# Substitutions in a minibinder against a Campylobacter cytochrome C family protein

The target is a cytochrome C family protein from Campylobacter hyointestinalis.

Target sequence: MYFGSPAMVLKENSQSKIVKFEGYFDSTNPNVLYATKSFKLPLVESKNLTKNGEKASIELELPNTNLTSDQALAWEDSGDIFYDKCTKCHGTHAPKEFDMLSWEGLYVSMKDRAQPTDNQEMQILRYLYAHANDGILEEK

Starting binder: SREERRRLRRERREAGRREFRENRPAIMEAFRNGNATISGETVWIDDEEEVPAFEVSASDYLPPQ

Here is the predicted structure of the unmutated complex.
Amino acid sequence: MYFGSPAMVLKENSQSKIVKFEGYFDSTNPNVLYATKSFKLPLVESKNLTKNGEKASIELELPNTNLTSDQALAWEDSGDIFYDKCTKCHGTHAPKEFDMLSWEGLYVSMKDRAQPTDNQEMQILRYLYAHANDGILEEK
Amino acid sequence: SREERRRLRRERREAGRREFRENRPAIMEAFRNGNATISGETVWIDDEEEVPAFEVSASDYLPPQ
């Protein structure tokens, strides 16, 4: 399960929600559900994905305490890492300014100066890809 | 503070995960019998990497027909 992944609520009670994740799979990684055909935004890993053509989905039950209806809250920590590590030395570029492929290239330059840990790198790239102009999230 | 708010959210998520695992049969029975809301609302996995999940089918959360 990957942080910030969006899902549609099918049913809920006071303790948990049943949600549906929808996306795409890559034949070389058939157990990973991706948000887009770029395959840069994994959502869920499962051997039981429901597949139809190149699309896939899965229904999961998740605890209410691991879900939020506030998009900004779900991306707060990764966004804080990005802005702390990457914008002090290079000026400010909004994530929507570039597509995912461009961000991948630009990140190589930022990495040399920011020197993130491996975990910080994963969070920064995921933040950028999700908020890119070909990503899945709106800027607030 | 923002840091304290994050710590409290993390602790709540850990407690919620523990309760979720311990009460699983009762929670699923409530879906089948219960007053559950259908919304179509979008939600996001909270900014935490460890999330328990259970795969479900229609029979797990719809009333018997």

All structures and outcomes here were computed by a prediction model, and none was measured experimentally.

## Round 1: R12P

With R12P, predicted binding was essentially unchanged. Binder R12 had rested against target T65, which the proline only grazed. Proline usually disrupts helices, but this position tolerated it. Without a gain, the starting design remained the parent sequence, the best so far and the basis for the next round.

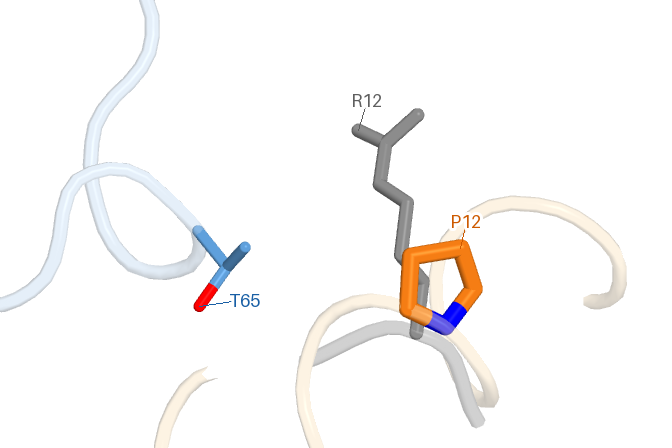
R12P near target T65, with the old side chain gray, the new one orange and target residues blue. In every panel, a dashed line is a polar contact in that particular model; only those that persist from model to model count as bonds in the text.

## Round 2: R6K, R12T and G40F

Together, R6K, R12T and G40F were predicted to be very harmful and were discarded. Binder R6 had formed salt bridges with target E76, D77 and D80, R12 had touched T65, and G40 had brushed M8 and V9. The variant could not be placed reliably, so the cause remained unclear.

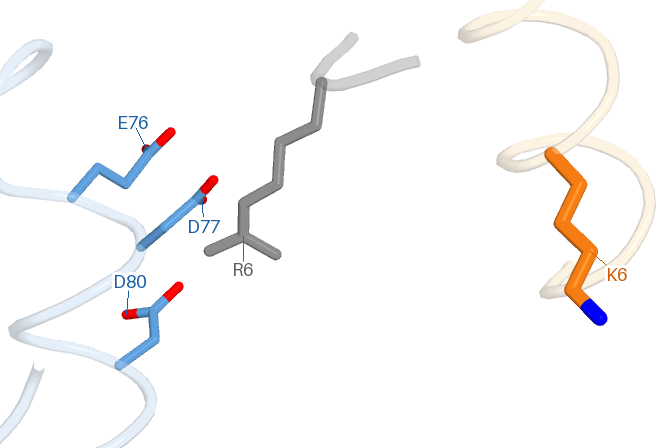
R6K overlaid on the parent pose, beside target E76, D77 and D80.

## Round 3: E48R

E48R was predicted to be harmless, but brought no advantage and was not kept. The glutamate had hardly reached target F3. Arginine lay against it, hydrogen-bonded to target Q123 and paired with D77. Binder F31 meanwhile lost a backbone hydrogen bond to target K11, possibly offsetting those gains.

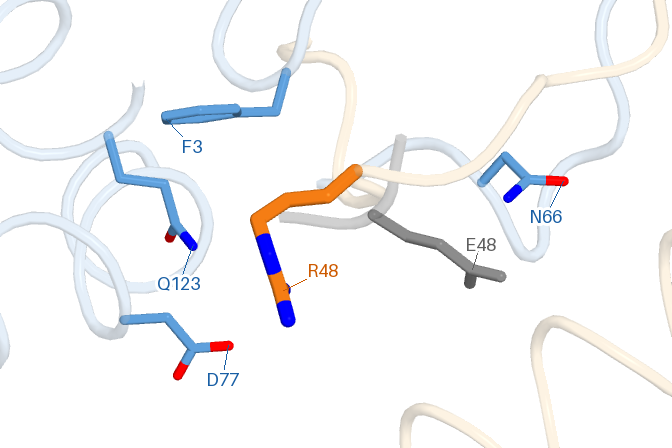
E48R with target F3, N66, D77 and Q123.

## Round 4: R21E

The modelled interaction got stronger with R21E, which entered the parent sequence. Neither side chain touched the target consistently, and two contacts elsewhere disappeared, so the interface did not explain the gain. Less charge repulsion within the binder's arginine-rich helix was one possibility.

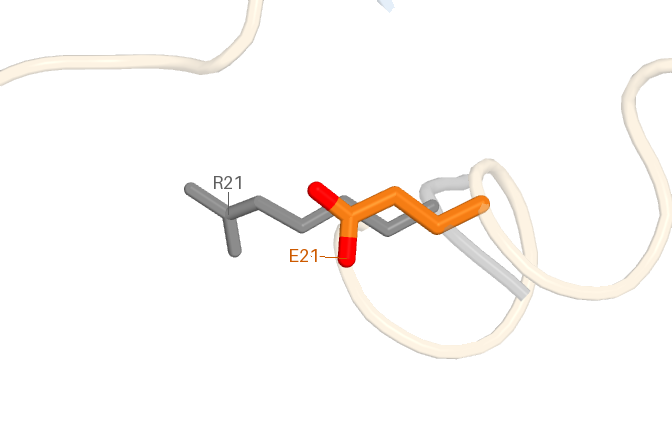
R21E, with no target residue close enough to show.

## Round 5: E41A, W44F and F54Y

Combining E41A, W44F and F54Y was expected to reduce affinity sharply, and none was retained. Binder E41 and F54 had made backbone hydrogen bonds to target V9 and E61, while W44 had nestled among target G4, P6, T68, S69 and Q71. Shrinking that well-surrounded ring was a plausible cause, but no dependable complex emerged to check it.

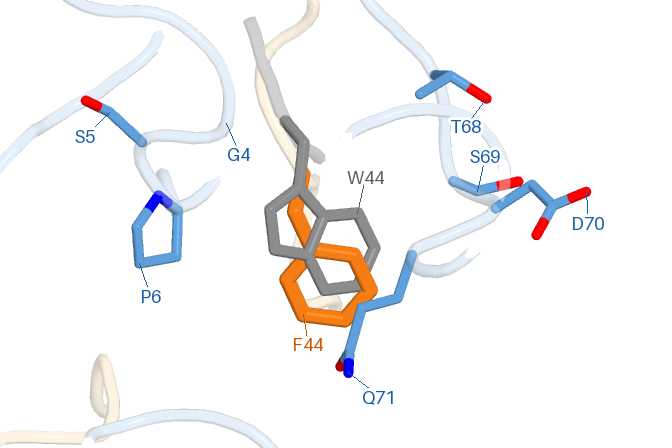
W44F among target G4, P6, T68, S69 and Q71.

## Round 6: D47G and E48F

D47G with E48F improved predicted binding, and both joined the parent sequence. Binder D47 gave up a hydrogen bond to target N66. At position 48, a glutamate uncomfortably near target D77 became a ring lying against F3 and Q123. Reduced repulsion may have helped, but arginine had reached the same residues without benefit, so the flexible glycine could have mattered too.

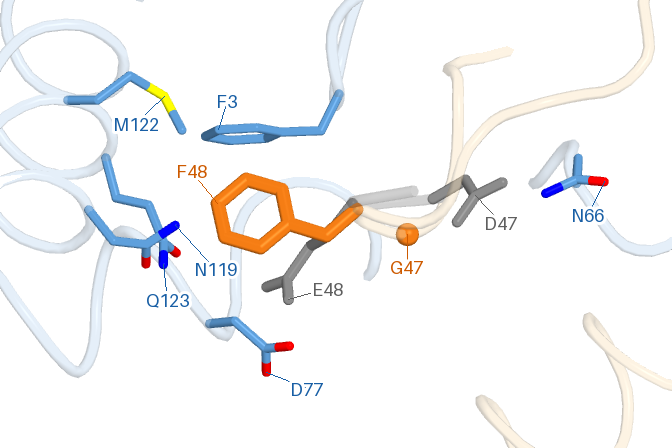
D47G and E48F near target F3, N66, D77 and Q123.

## Round 7: S39M and D46S

The S39M and D46S variant was inferior by the score and was dropped. Binder S39 had sat snugly on target V9, which methionine only skimmed, while S46 preserved the aspartate's contacts with target N66 and T68. Binder T37 lost its backbone bond to target E12, suggesting that the bulkier methionine had displaced the loop.

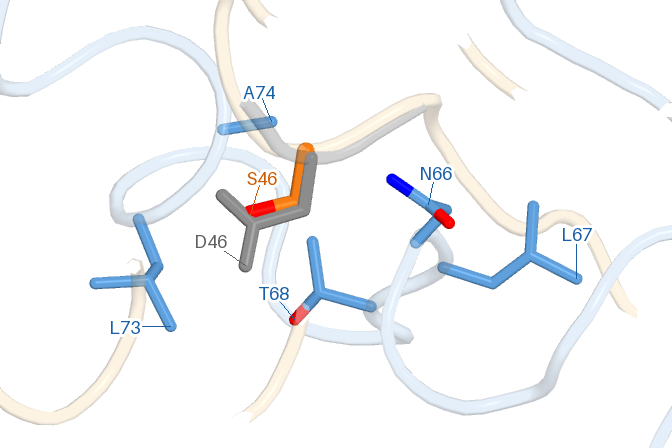
D46S beside target N66, L67 and T68.

## Round 8: R9L, I38V and Y61F

Predicted binding fell with R9L, I38V and Y61F, so the parent sequence stood. Leucine lost R9's salt bridge to target E76 and most of its contact with L73. Without its hydroxyl, binder residue 61 lost a hydrogen bond to target E59. Position 38 stayed marginal, making either polar loss a likelier explanation.

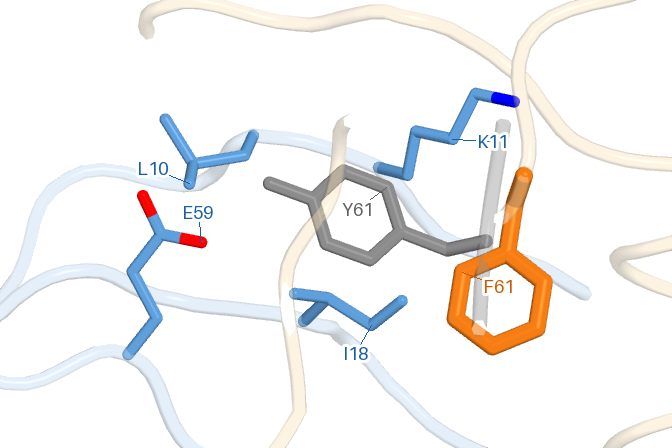
Y61F with target L10, K11, I18 and E59.

## Round 9: E19D, I45K and P52G

E19D, I45K and P52G were set aside after a large drop in predicted binding. Binder E19 had scarcely met target Q15, and P52 had leaned on P63. Binder I45 had sat among target M1, Y2, F3 and F21, a hydrophobic patch probably ill suited to lysine. With the variant's placement uncertain, that remained an inference.

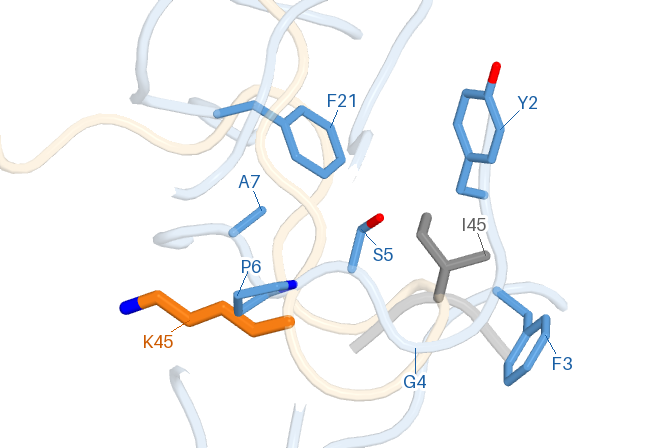
I45K overlaid on the parent pose, near target Y2, F3 and F21.

## Round 10: M28Q

M28Q alone made the modelled interaction much weaker and was rejected. Methionine had lain against target I18 and E61, whereas glutamine only brushed E61. Binder F31, P52 and V56 each lost a contact as well, suggesting that a nonpolar side chain here helped seat the surrounding interface.

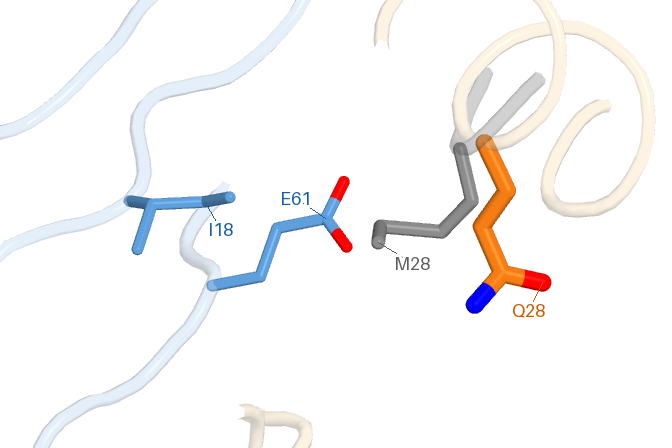
M28Q beside target I18 and E61.

## Round 11: R2N

R2N left predicted binding about level and was not adopted. The arginine's salt bridges to target E76 and D80 vanished, and asparagine made no lasting contact. Neighboring binder arginines also served this acidic patch, which may have made R2 dispensable.

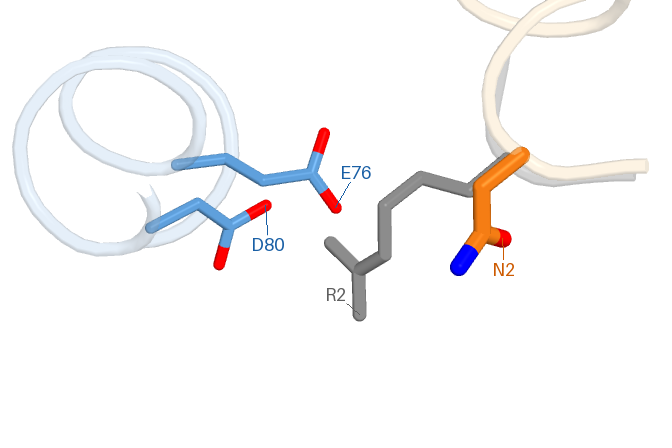
R2N near target E76 and D80.

## Round 12: E41S

E41S was predicted to be neutral, leaving the parent sequence as it was. Serine removed a negative charge near target E12 and kept the backbone hydrogen bond to target V9. The repulsion had apparently cost little.

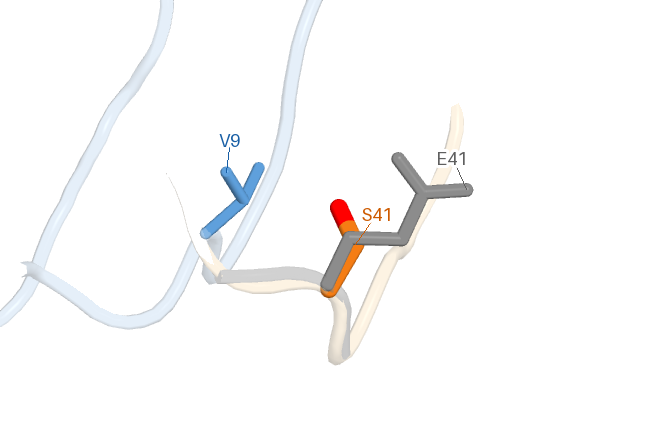
E41S beside target V9.

## Round 13: R13H and F20R

Pairing R13H with F20R was expected to reduce affinity greatly, and neither was kept. Histidine stayed near target T65 and N66, adding a hydrogen bond. Arginine gained a salt bridge to target E61 but lost the phenylalanine's contact with S16. Binder R2, R6 and R9 also shed contacts, so the new polar bonds may have come at the price of a shifted helix.

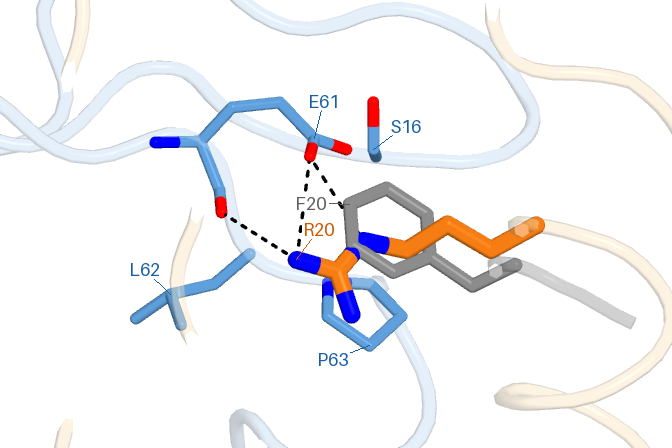
F20R with target S16, E61, L62 and P63.

## Round 14: T37V and P52G

T37V plus P52G was far inferior by the score and went no further. Binder residue 37 lost its backbone bond to target E12, and glycine gave up the proline's contact with target P63. Both severe losses involving P52G hinted that the rigid ring mattered, though it was never replaced alone.

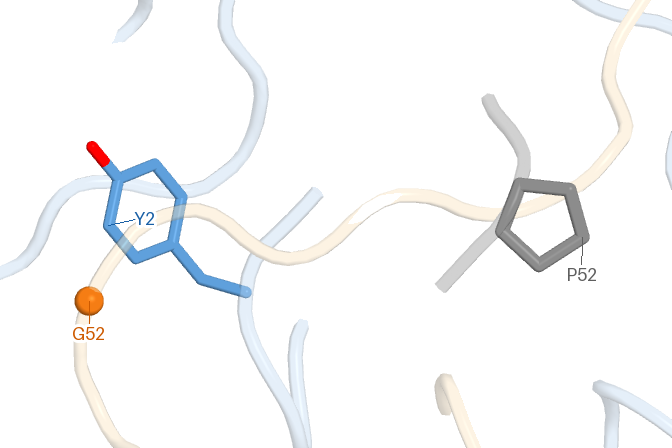
P52G near target Y2, with the parent binder overlaid on the new pose.

## Round 15: R6E, M28R and S39A

The modelled interaction weakened with R6E, M28R and S39A, so all were dropped. Glutamate replaced R6's salt bridges to target D77 and D80 with repulsion near D77. Binder R28 paired with target E61 but, like glutamine earlier, missed I18. Alanine added a backbone bond to target L10, apparently too little to compensate.

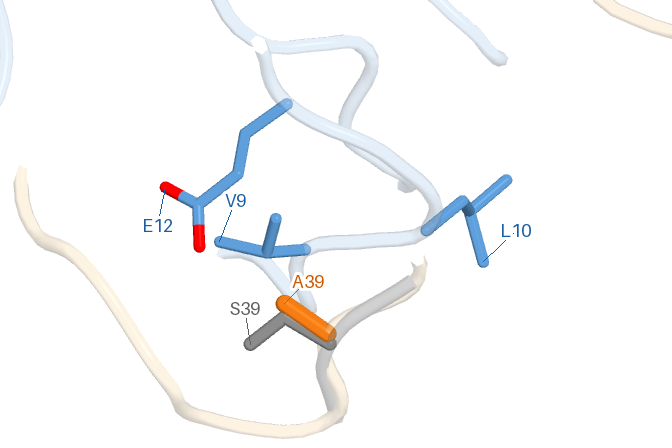
S39A with target V9, L10 and E12.

## Round 16: E41K

E41K made no real difference to predicted binding and was not carried forward. Lysine formed a salt bridge with target E12 but approached the like-charged target K17. The backbone bond to target V9 persisted, as with serine, suggesting that it counted for more than side-chain charge.

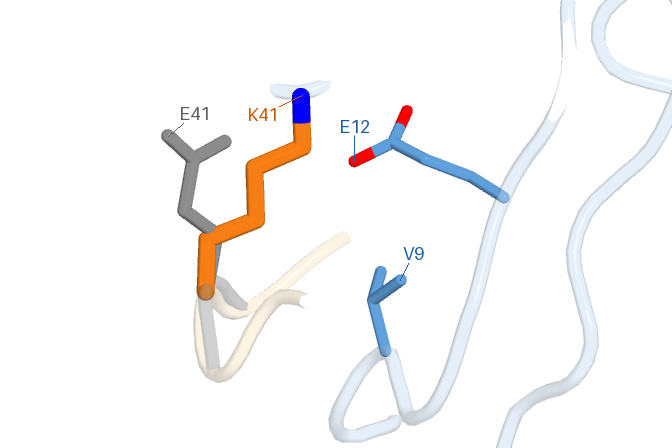
E41K beside target V9 and E12.

## Round 17: F20P

F20P was predicted to be harmful, and phenylalanine stayed. Its ring had covered target S16, E61 and P63, while proline held no consistent contact. Lost surface coverage, helix strain or both could have been responsible.

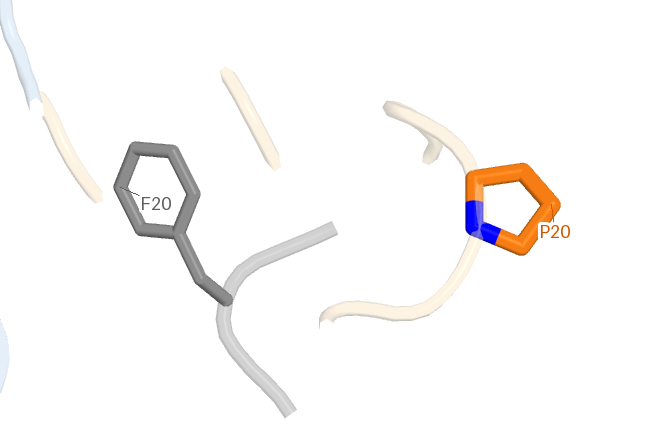
F20P with the parent binder overlaid on the new pose and no target residue close enough to show.

## Round 18: R18E, V43M and F54Y

R18E, V43M and F54Y together were expected to enhance affinity, and all were kept. Methionine retained the valine's contacts with target A7, V9, K17, L67 and T68 and also reached S69. Binder Y54 kept the backbone bond to target E61, and position 18 stayed out of contact. A fuller fit at position 43 was plausible, but no substitution was isolated.

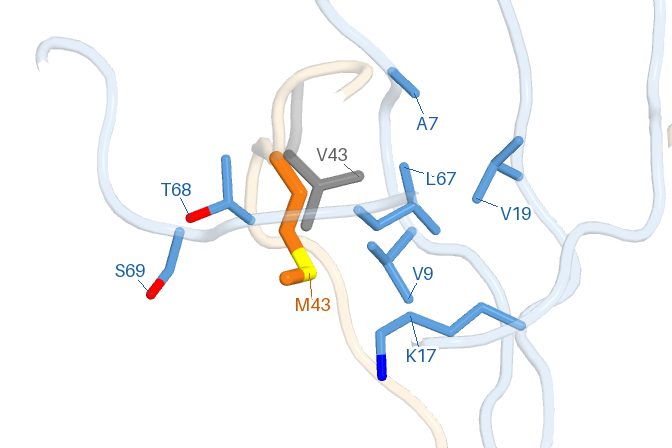
V43M among target A7, V9, K17, L67, T68 and S69.

## What the predictions favor

The best design carried R18E, R21E, V43M, D47G, E48F and F54Y. It was far superior to the start by the score, with a confidently modelled interface.

Final binder: SREERRRLRRERREAGREEFEENRPAIMEAFRNGNATISGETMWIDGFEEVPAYEVSASDYLPPQ

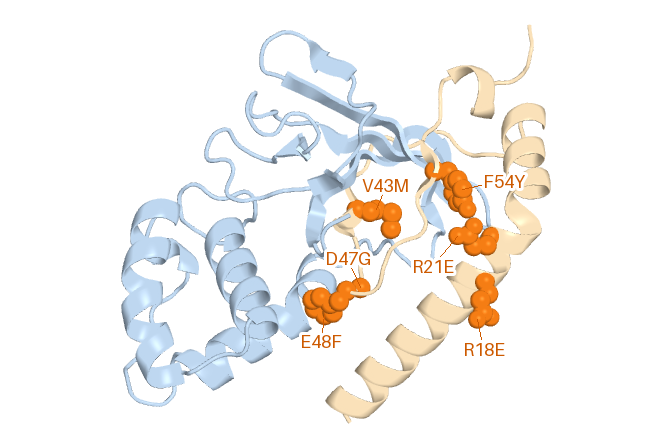
The final complex, with the target pale blue, the binder pale orange and changed side chains as orange spheres.

The predictions favor a binder that pairs its backbone with the target's strands, through binder residues 39, 41, 43 and 45 along target G4 to L10, and 54 and 56 along E59 to E61. Around that framework they favor hydrophobic side chains at binder F20, M28, M43, W44, I45 and F48, with F31 also broadly engaged but untested. The evidence is most direct for F20 and M28, which were each replaced alone.

The target's acidic E76, D77 and D80 appear to suit arginine at binder positions 6 and 9, and target E59 the hydroxyl of binder Y61. Binder positions 2, 12 and 41 look forgiving, and glutamate is favored over arginine at 21, away from the interface.

Best avoided are polar replacements at binder positions 20, 28 and 45, proline at 20, negative charge facing the acidic patch, and glycine at 52, although most of these were tried only in combination. An added salt bridge never improved predicted binding in these rounds.